A binder for this site has to solve a mixed chemical problem: exposed hydrophobic side chains on the target's helices lie right beside acidic ones, so it must cover the greasy surface without burying a carboxylate that has no partner. The target was a DUF982 domain-containing protein from Rhizobiaceae, possibly a single domain of it, and the binder was a nanobody. All structures were predicted, and each effect came from comparing modelled interfaces, with nothing measured.

Target: MNNPWSKPVVVLIGEPPVETTVETTQAAAWAMIEDWPVEDGPLIDRALIVCAEVDGGKRKPEDARAAFVAAAEEAGVLVSA

Starting nanobody: QVQLVESGGGLVQAGDSLTLSCAASGRLSGVYFLGWFRQHPGKEREFVASIHRRSGSTYYADSVKGRFTISRDDVKNMVYLQMNSLKPEDTAVYYCAALEVTIGDSELNLPVYWGQGTQVTVSS

Computed backbone of the complex, before any changes:
Amino acid sequence: MNNPWSKPVVVLIGEPPVETTVETTQAAAWAMIEDWPVEDGPLIDRALIVCAEVDGGKRKPEDARAAFVAAAEEAGVLVSA
Amino acid sequence: QVQLVESGGGLVQAGDSLTLSCAASGRLSGVYFLGWFRQHPGKEREFVASIHRRSGSTYYADSVKGRFTISRDDVKNMVYLQMNSLKPEDTAVYYCAALEVTIGDSELNLPVYWGQGTQVTVSS
């Protein structure tokens, strides 16, 4: 879960919203659990499963990055990917 | 530890209804959501529906909205997927999943548990 992705993702999250750079599967999971502006949703729920599979060694960290970007687009918080 | 056992899959015709069941057992206190995923031949598992343990909120993939309903029975620890107006495109292996969220040693842990899968086949 902690190997940095090749390219960071920047999201606008928290209260008040702050540009936050996310570089790892662990940081993505924390962002989705603690700082997300919307309630749960299908792309968040999928992204959390992908993060779990990366932690278990069953998926590549870049898969979690892609799922996180999709969840951020769904929530309207994606700044750069 | 969470154990999940699916049942209710089968062969049906387009337009039919089918209910999948998932029996959950073990230590369920940390479960964040339970849900259904499906896997079409040669493709990755895709999200179908989820139900969140505390809020009871439900979420659906766009492809199944209005046709599928997820529900639960907390006394029996069962999660159901009611599938109406089935289409050949719904043919897949359906998996029950549970995601836990725990914090240990200042790290977030996301244990995921899967059932064995149940085949749903929708003929035209």

Numbering runs sequentially along each chain, without an antibody scheme. Each step made one substitution in the nanobody and was compared with the template, meaning the best design up to that point.

The first step, H52N in CDR2, ranked worse than the starting design. The histidine had rested against the target's D40 and D45 and hydrogen bonded to both. Asparagine can also donate hydrogen bonds, but it is smaller and may have been unable to span those carboxylates. The variant could not be placed reliably, so that remained an inference.

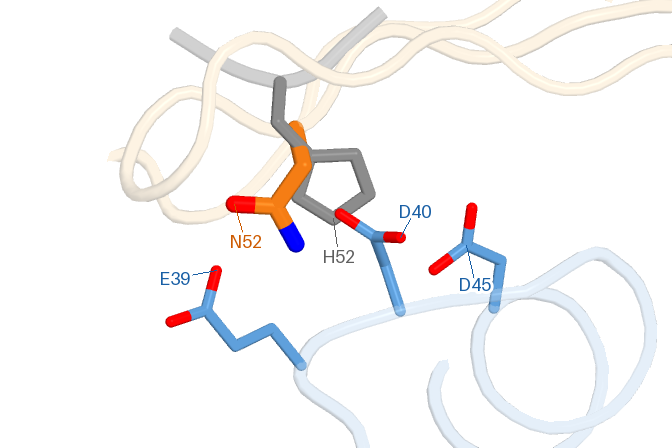
H52N near target E39, D40 and D45, with the old side chain gray, the new one orange and target residues blue. Dashes in these pictures mark polar contacts in a single prediction; some don't hold up in repeat predictions, and the text doesn't count them.

With S50H, also in CDR2, computed binding went down. The serine hydroxyl had hydrogen bonded to the target's D45. The variant's binding geometry was uncertain, but an imidazole ring plausibly needed more room than this spot offered.

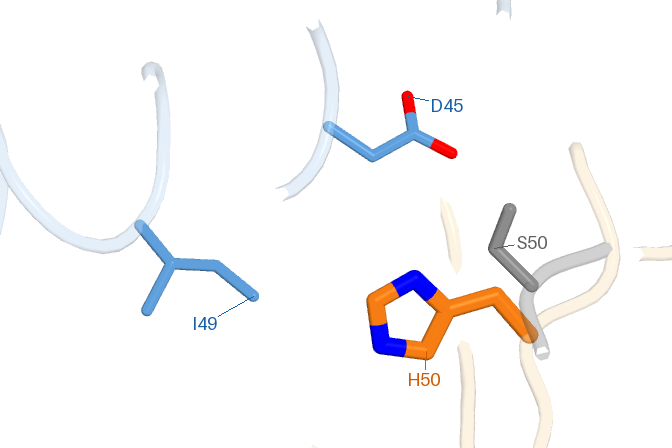
S50H with target D45 and I49.

L99R in CDR3 ranked far worse. The leucine had lain against the target's L48 and I49, and the arginine version had no dependable placement. Putting a charge on those aliphatic side chains would probably cost hydration with little in return.

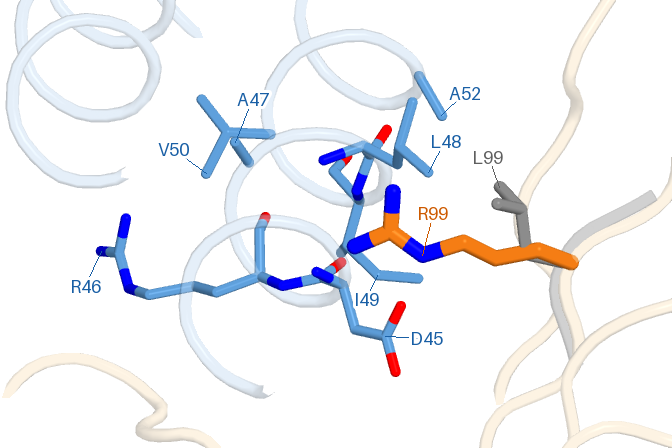
L99R laid onto the earlier design's pose, with target D45, R46, A47, L48, I49, V50 and A52.

Y32K in CDR1 raised computed binding and became the template. Lysine kept the tyrosine's contacts with the target's I33 and L48, presumably through its methylene chain, so the ring was dispensable. Its positive charge may have suited the acidic surroundings, although no salt bridge appeared at this stage. Elsewhere, the binder's F47 gained contact with target R46, while its V112 lost contact with target I49.

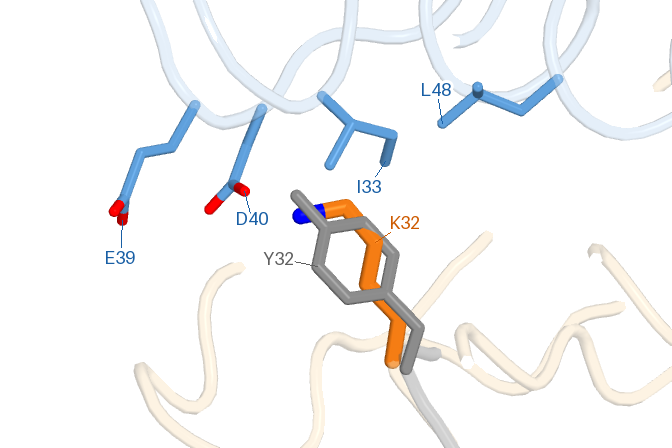
Y32K with target I33, E39, D40 and L48.

Next door, F33Y sent computed binding down sharply. The phenylalanine had sat against the target's D45 and I49. Tyrosine adds only a hydroxyl, yet the complex could no longer be modelled with confidence, suggesting that the ring's tip had no space or partner for a polar group.

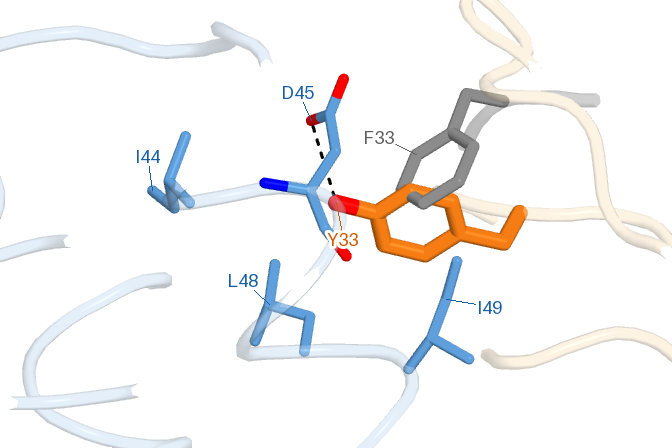
F33Y with target I44, D45, L48 and I49.

T102R in CDR3 left the ranking about the same and was not kept. Neither threonine nor arginine made a lasting contact with the target, so the new charge apparently had nothing to pair with. The binder's V112 regained contact with target I49, to no evident benefit.

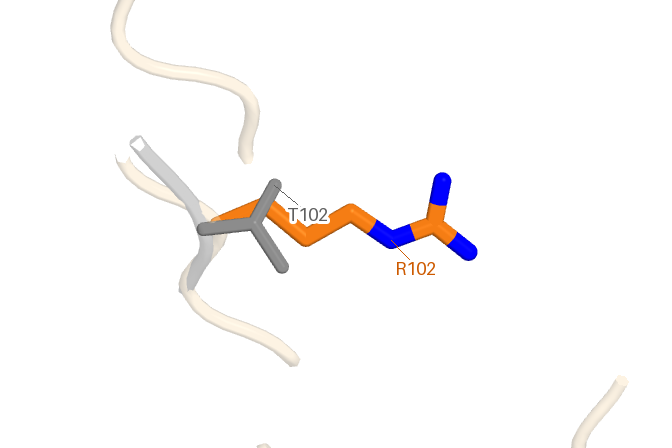
T102R, with no target residue close enough to draw.

S50R ranked far worse. Arginine might in principle have replaced the serine's hydrogen bond to target D45 with a salt bridge, but no reliable arrangement emerged. Together with the histidine result, this suggested that small size mattered more here than complementary charge.

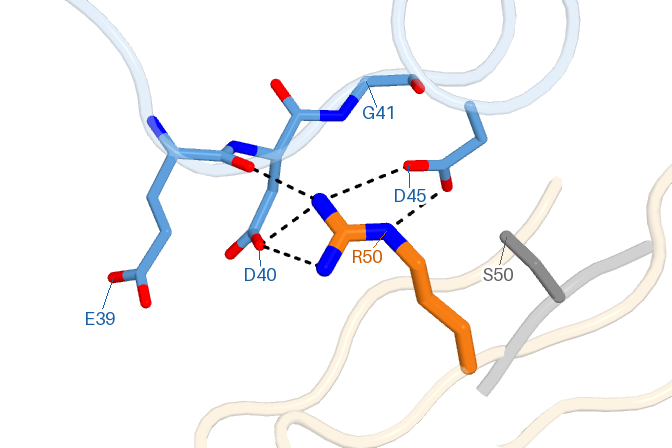
S50R with target E39, D40, G41 and D45.

Computed binding went up with Y59F in CDR2, which joined Y32K in the template. Both rings lay along the target loop at D40 and G41 and against P42, where the next helix begins. The tyrosine had made no hydrogen bond to the target, so removing its hydroxyl may have eased burial of the ring. The binder's K32 also now formed a salt bridge with target D40, and either effect could have contributed.

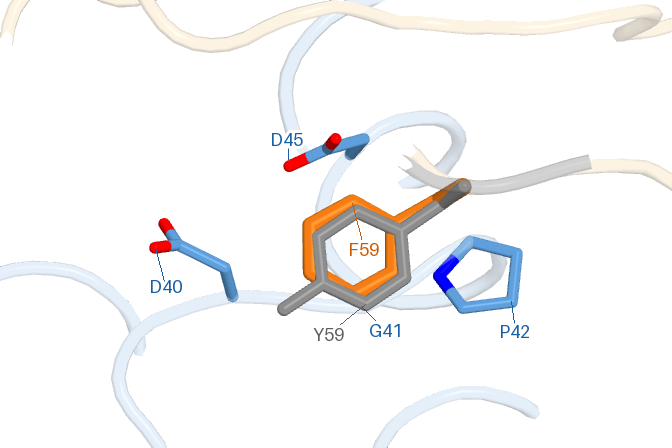
Y59F with target D40, G41, P42 and D45.

S106G in CDR3 ranked worse. Serine and glycine both only grazed the target's W30, so the contacts did not explain the drop. Glycine may have loosened the loop.

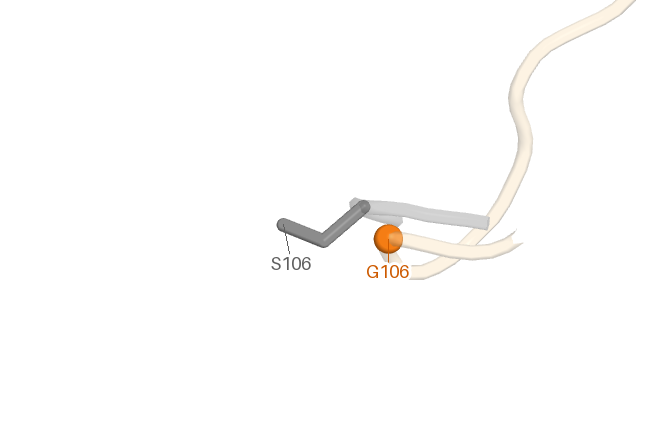
S106G, with no target residue near enough to be shown.

H52N, repeated on the Y32K/Y59F template, ranked far worse. The histidine had still been bonded to the target's D40 and D45, and the asparagine variant again lacked a trustworthy placement. The new salt bridge from the binder's K32 had evidently not made the histidine redundant.

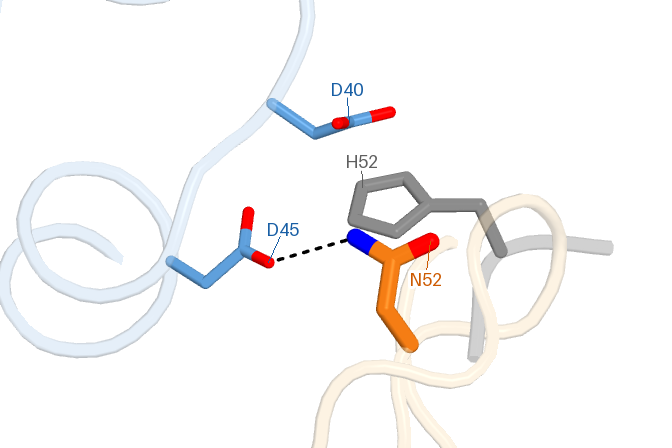
H52N with target D40 and D45.

I103L in CDR3 lowered computed binding. Both isomers touched the target's W30, so no contact was lost outright. Isoleucine branches closer to the backbone, which may have fitted the indole better or steadied the loop.

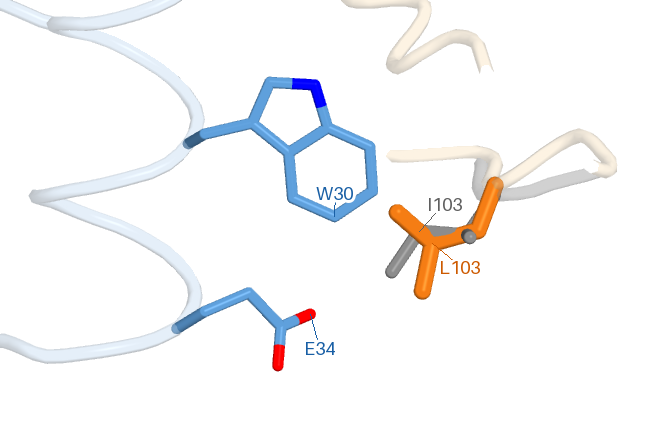
I103L with target W30 and E34.

After H52R, computed binding fell a long way. A cation might seem a natural partner for the target's D40 and D45, but the histidine's bonds to them gave way to an uncertain complex. Since shorter and longer side chains had both fared worse, the shape and reach of the imidazole were probably what counted.

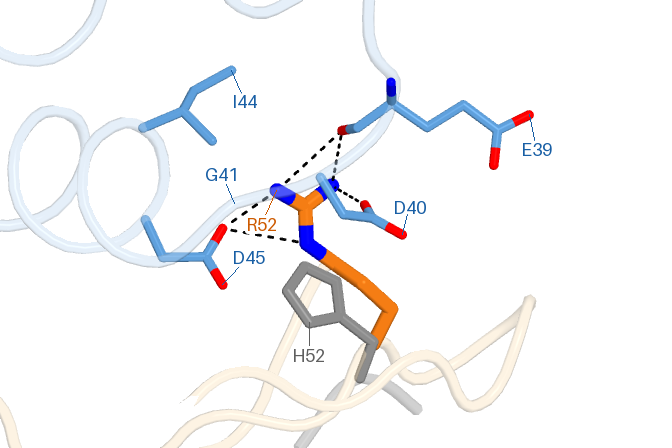
H52R with target E39, D40, G41, I44 and D45.

F33N also ranked far worse, and its position on the target was unresolved. A small amide could hardly reproduce the phenyl ring's cover of target D45 and I49. Taken with F33Y, this pointed to a need for a nonpolar ring of closely matched size.

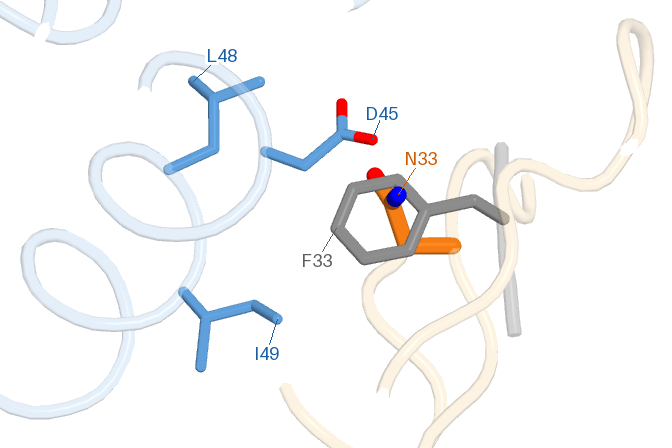
F33N with target D45, L48 and I49.

P111S in CDR3 ranked better and was carried forward, making the template Y32K/Y59F/P111S. The proline had had no steady contact with the target, and serine only brushed its A52. However, the binder's neighboring L110 gained contact with target A29. The benefit was plausibly indirect, with a freer backbone letting that leucine settle against the helices.

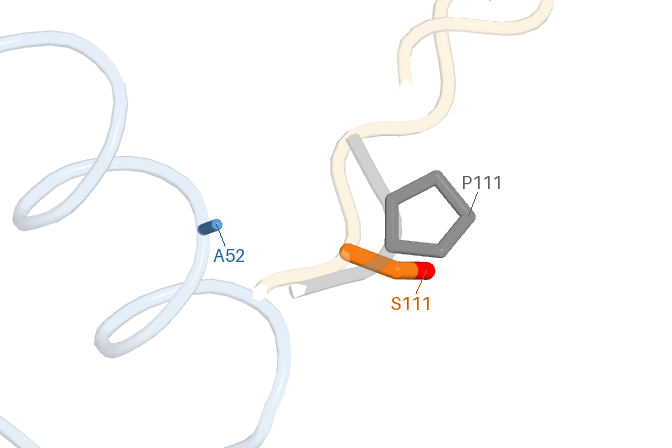
P111S with target A52.

S55D in CDR2 made no clear difference to computed binding, and the serine stayed. Neither side chain engaged the target consistently, which probably explained why an extra negative charge was tolerated. The binder's K32 lost its contact with target I33 without an apparent penalty.

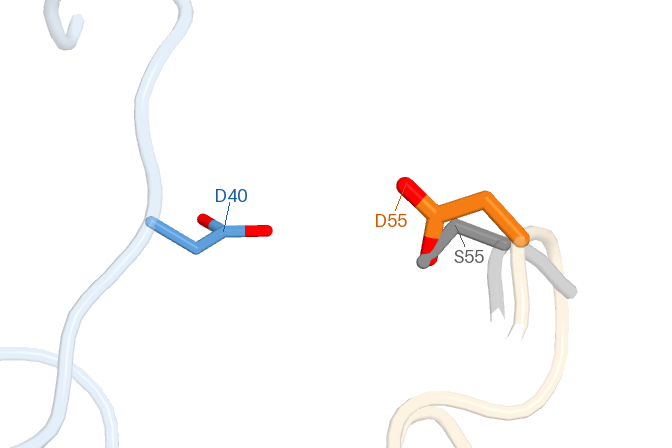
S55D with target D40.

On the Y32K/Y59F/P111S template, H52N ranked worse once more. This time the contacts could be read: asparagine kept a hydrogen bond to target D40, but lost the one to D45 and the histidine's close packing against both. That supported the idea that the ring served the two aspartates at once.

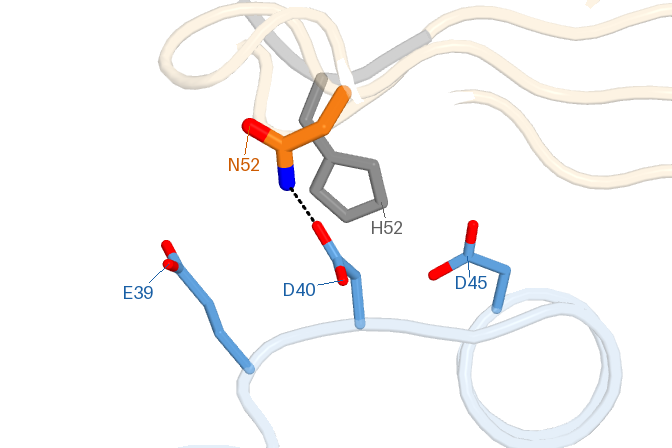
H52N with target E39, D40 and D45.

The ranking held roughly level with L108I in CDR3, which was not adopted. Isoleucine preserved the contacts with the target's A29, W30 and I33, along with the hydrogen bond to its Q26. That bond came from the binder's backbone, which may be one reason this position accepted either isomer.

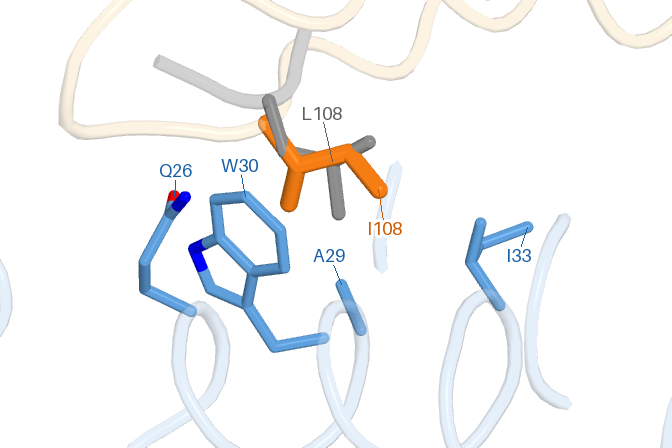
L108I with target Q26, A29, W30 and I33.

L110Y in CDR3 brought computed binding down. Tyrosine kept the leucine's contacts with the target's A29, C51 and A52, and reached its D55 to add a hydrogen bond. Meanwhile, the binder's K32 lost target I33 and its I103 lost target W30. The larger ring seemed to have shifted the fit, giving up more packing than the new bond was worth.

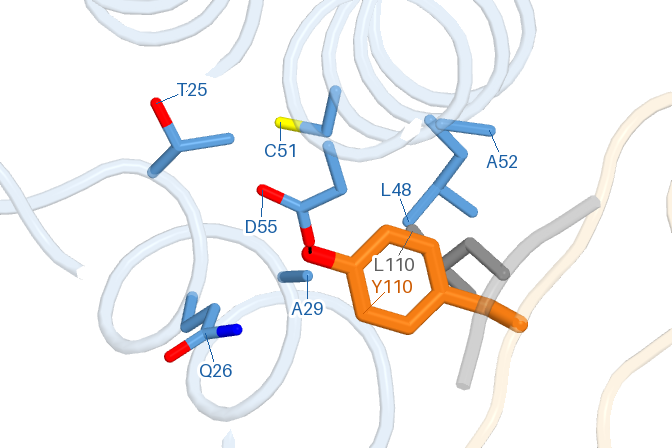
L110Y with target T25, Q26, A29, L48, C51, A52 and D55.

The best design overall was Y32K/Y59F/P111S. It ranked far better than the start, although its predicted interface was only moderately confident and real binding remained unknown.

Final nanobody: QVQLVESGGGLVQAGDSLTLSCAASGRLSGVKFLGWFRQHPGKEREFVASIHRRSGSTFYADSVKGRFTISRDDVKNMVYLQMNSLKPEDTAVYYCAALEVTIGDSELNLSVYWGQGTQVTVSS

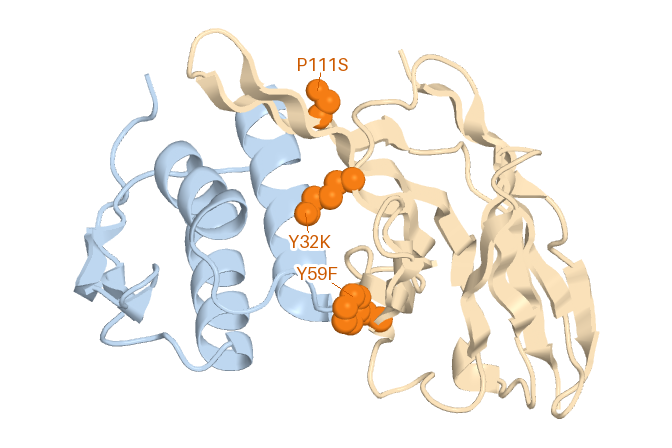
The whole final complex, with the target pale blue, the binder pale orange and the side chains that differ from the start as orange spheres.

At the target's acidic D40 and D45, the predictions favored precisely sized partners: a small serine at binder position 50, a histidine at 52 bonding to both aspartates, and a lysine at 32 that could reach D40 while lying across target I33 and L48. Phenylalanine was preferred over tyrosine both at binder position 33, against target D45 and I49, and at 59, against the target's D40 to P42.

On the helices, the predictions favored nonpolar side chains from CDR3: leucine at 99 against target L48 and I49, isoleucine at 103 against target W30, leucine or isoleucine at 108 over target A29, W30 and I33, and leucine at 110 against target A29, C51 and A52. Serine was the better choice at both 106 and 111, perhaps through loop shape. The binder's F37, F47, V101, V112 and W114 added further packing, and its E44 paired with target R59, but none of these was varied.

The changes to avoid, by these predictions, were arginine at binder positions 50, 52 or 99 despite the nearby acids, extra bulk at 50 or 110, a shorter amide at 52, and polar groups at 33. Charges added at 55 and 102, which had no steady hold on the target, brought no computed gain.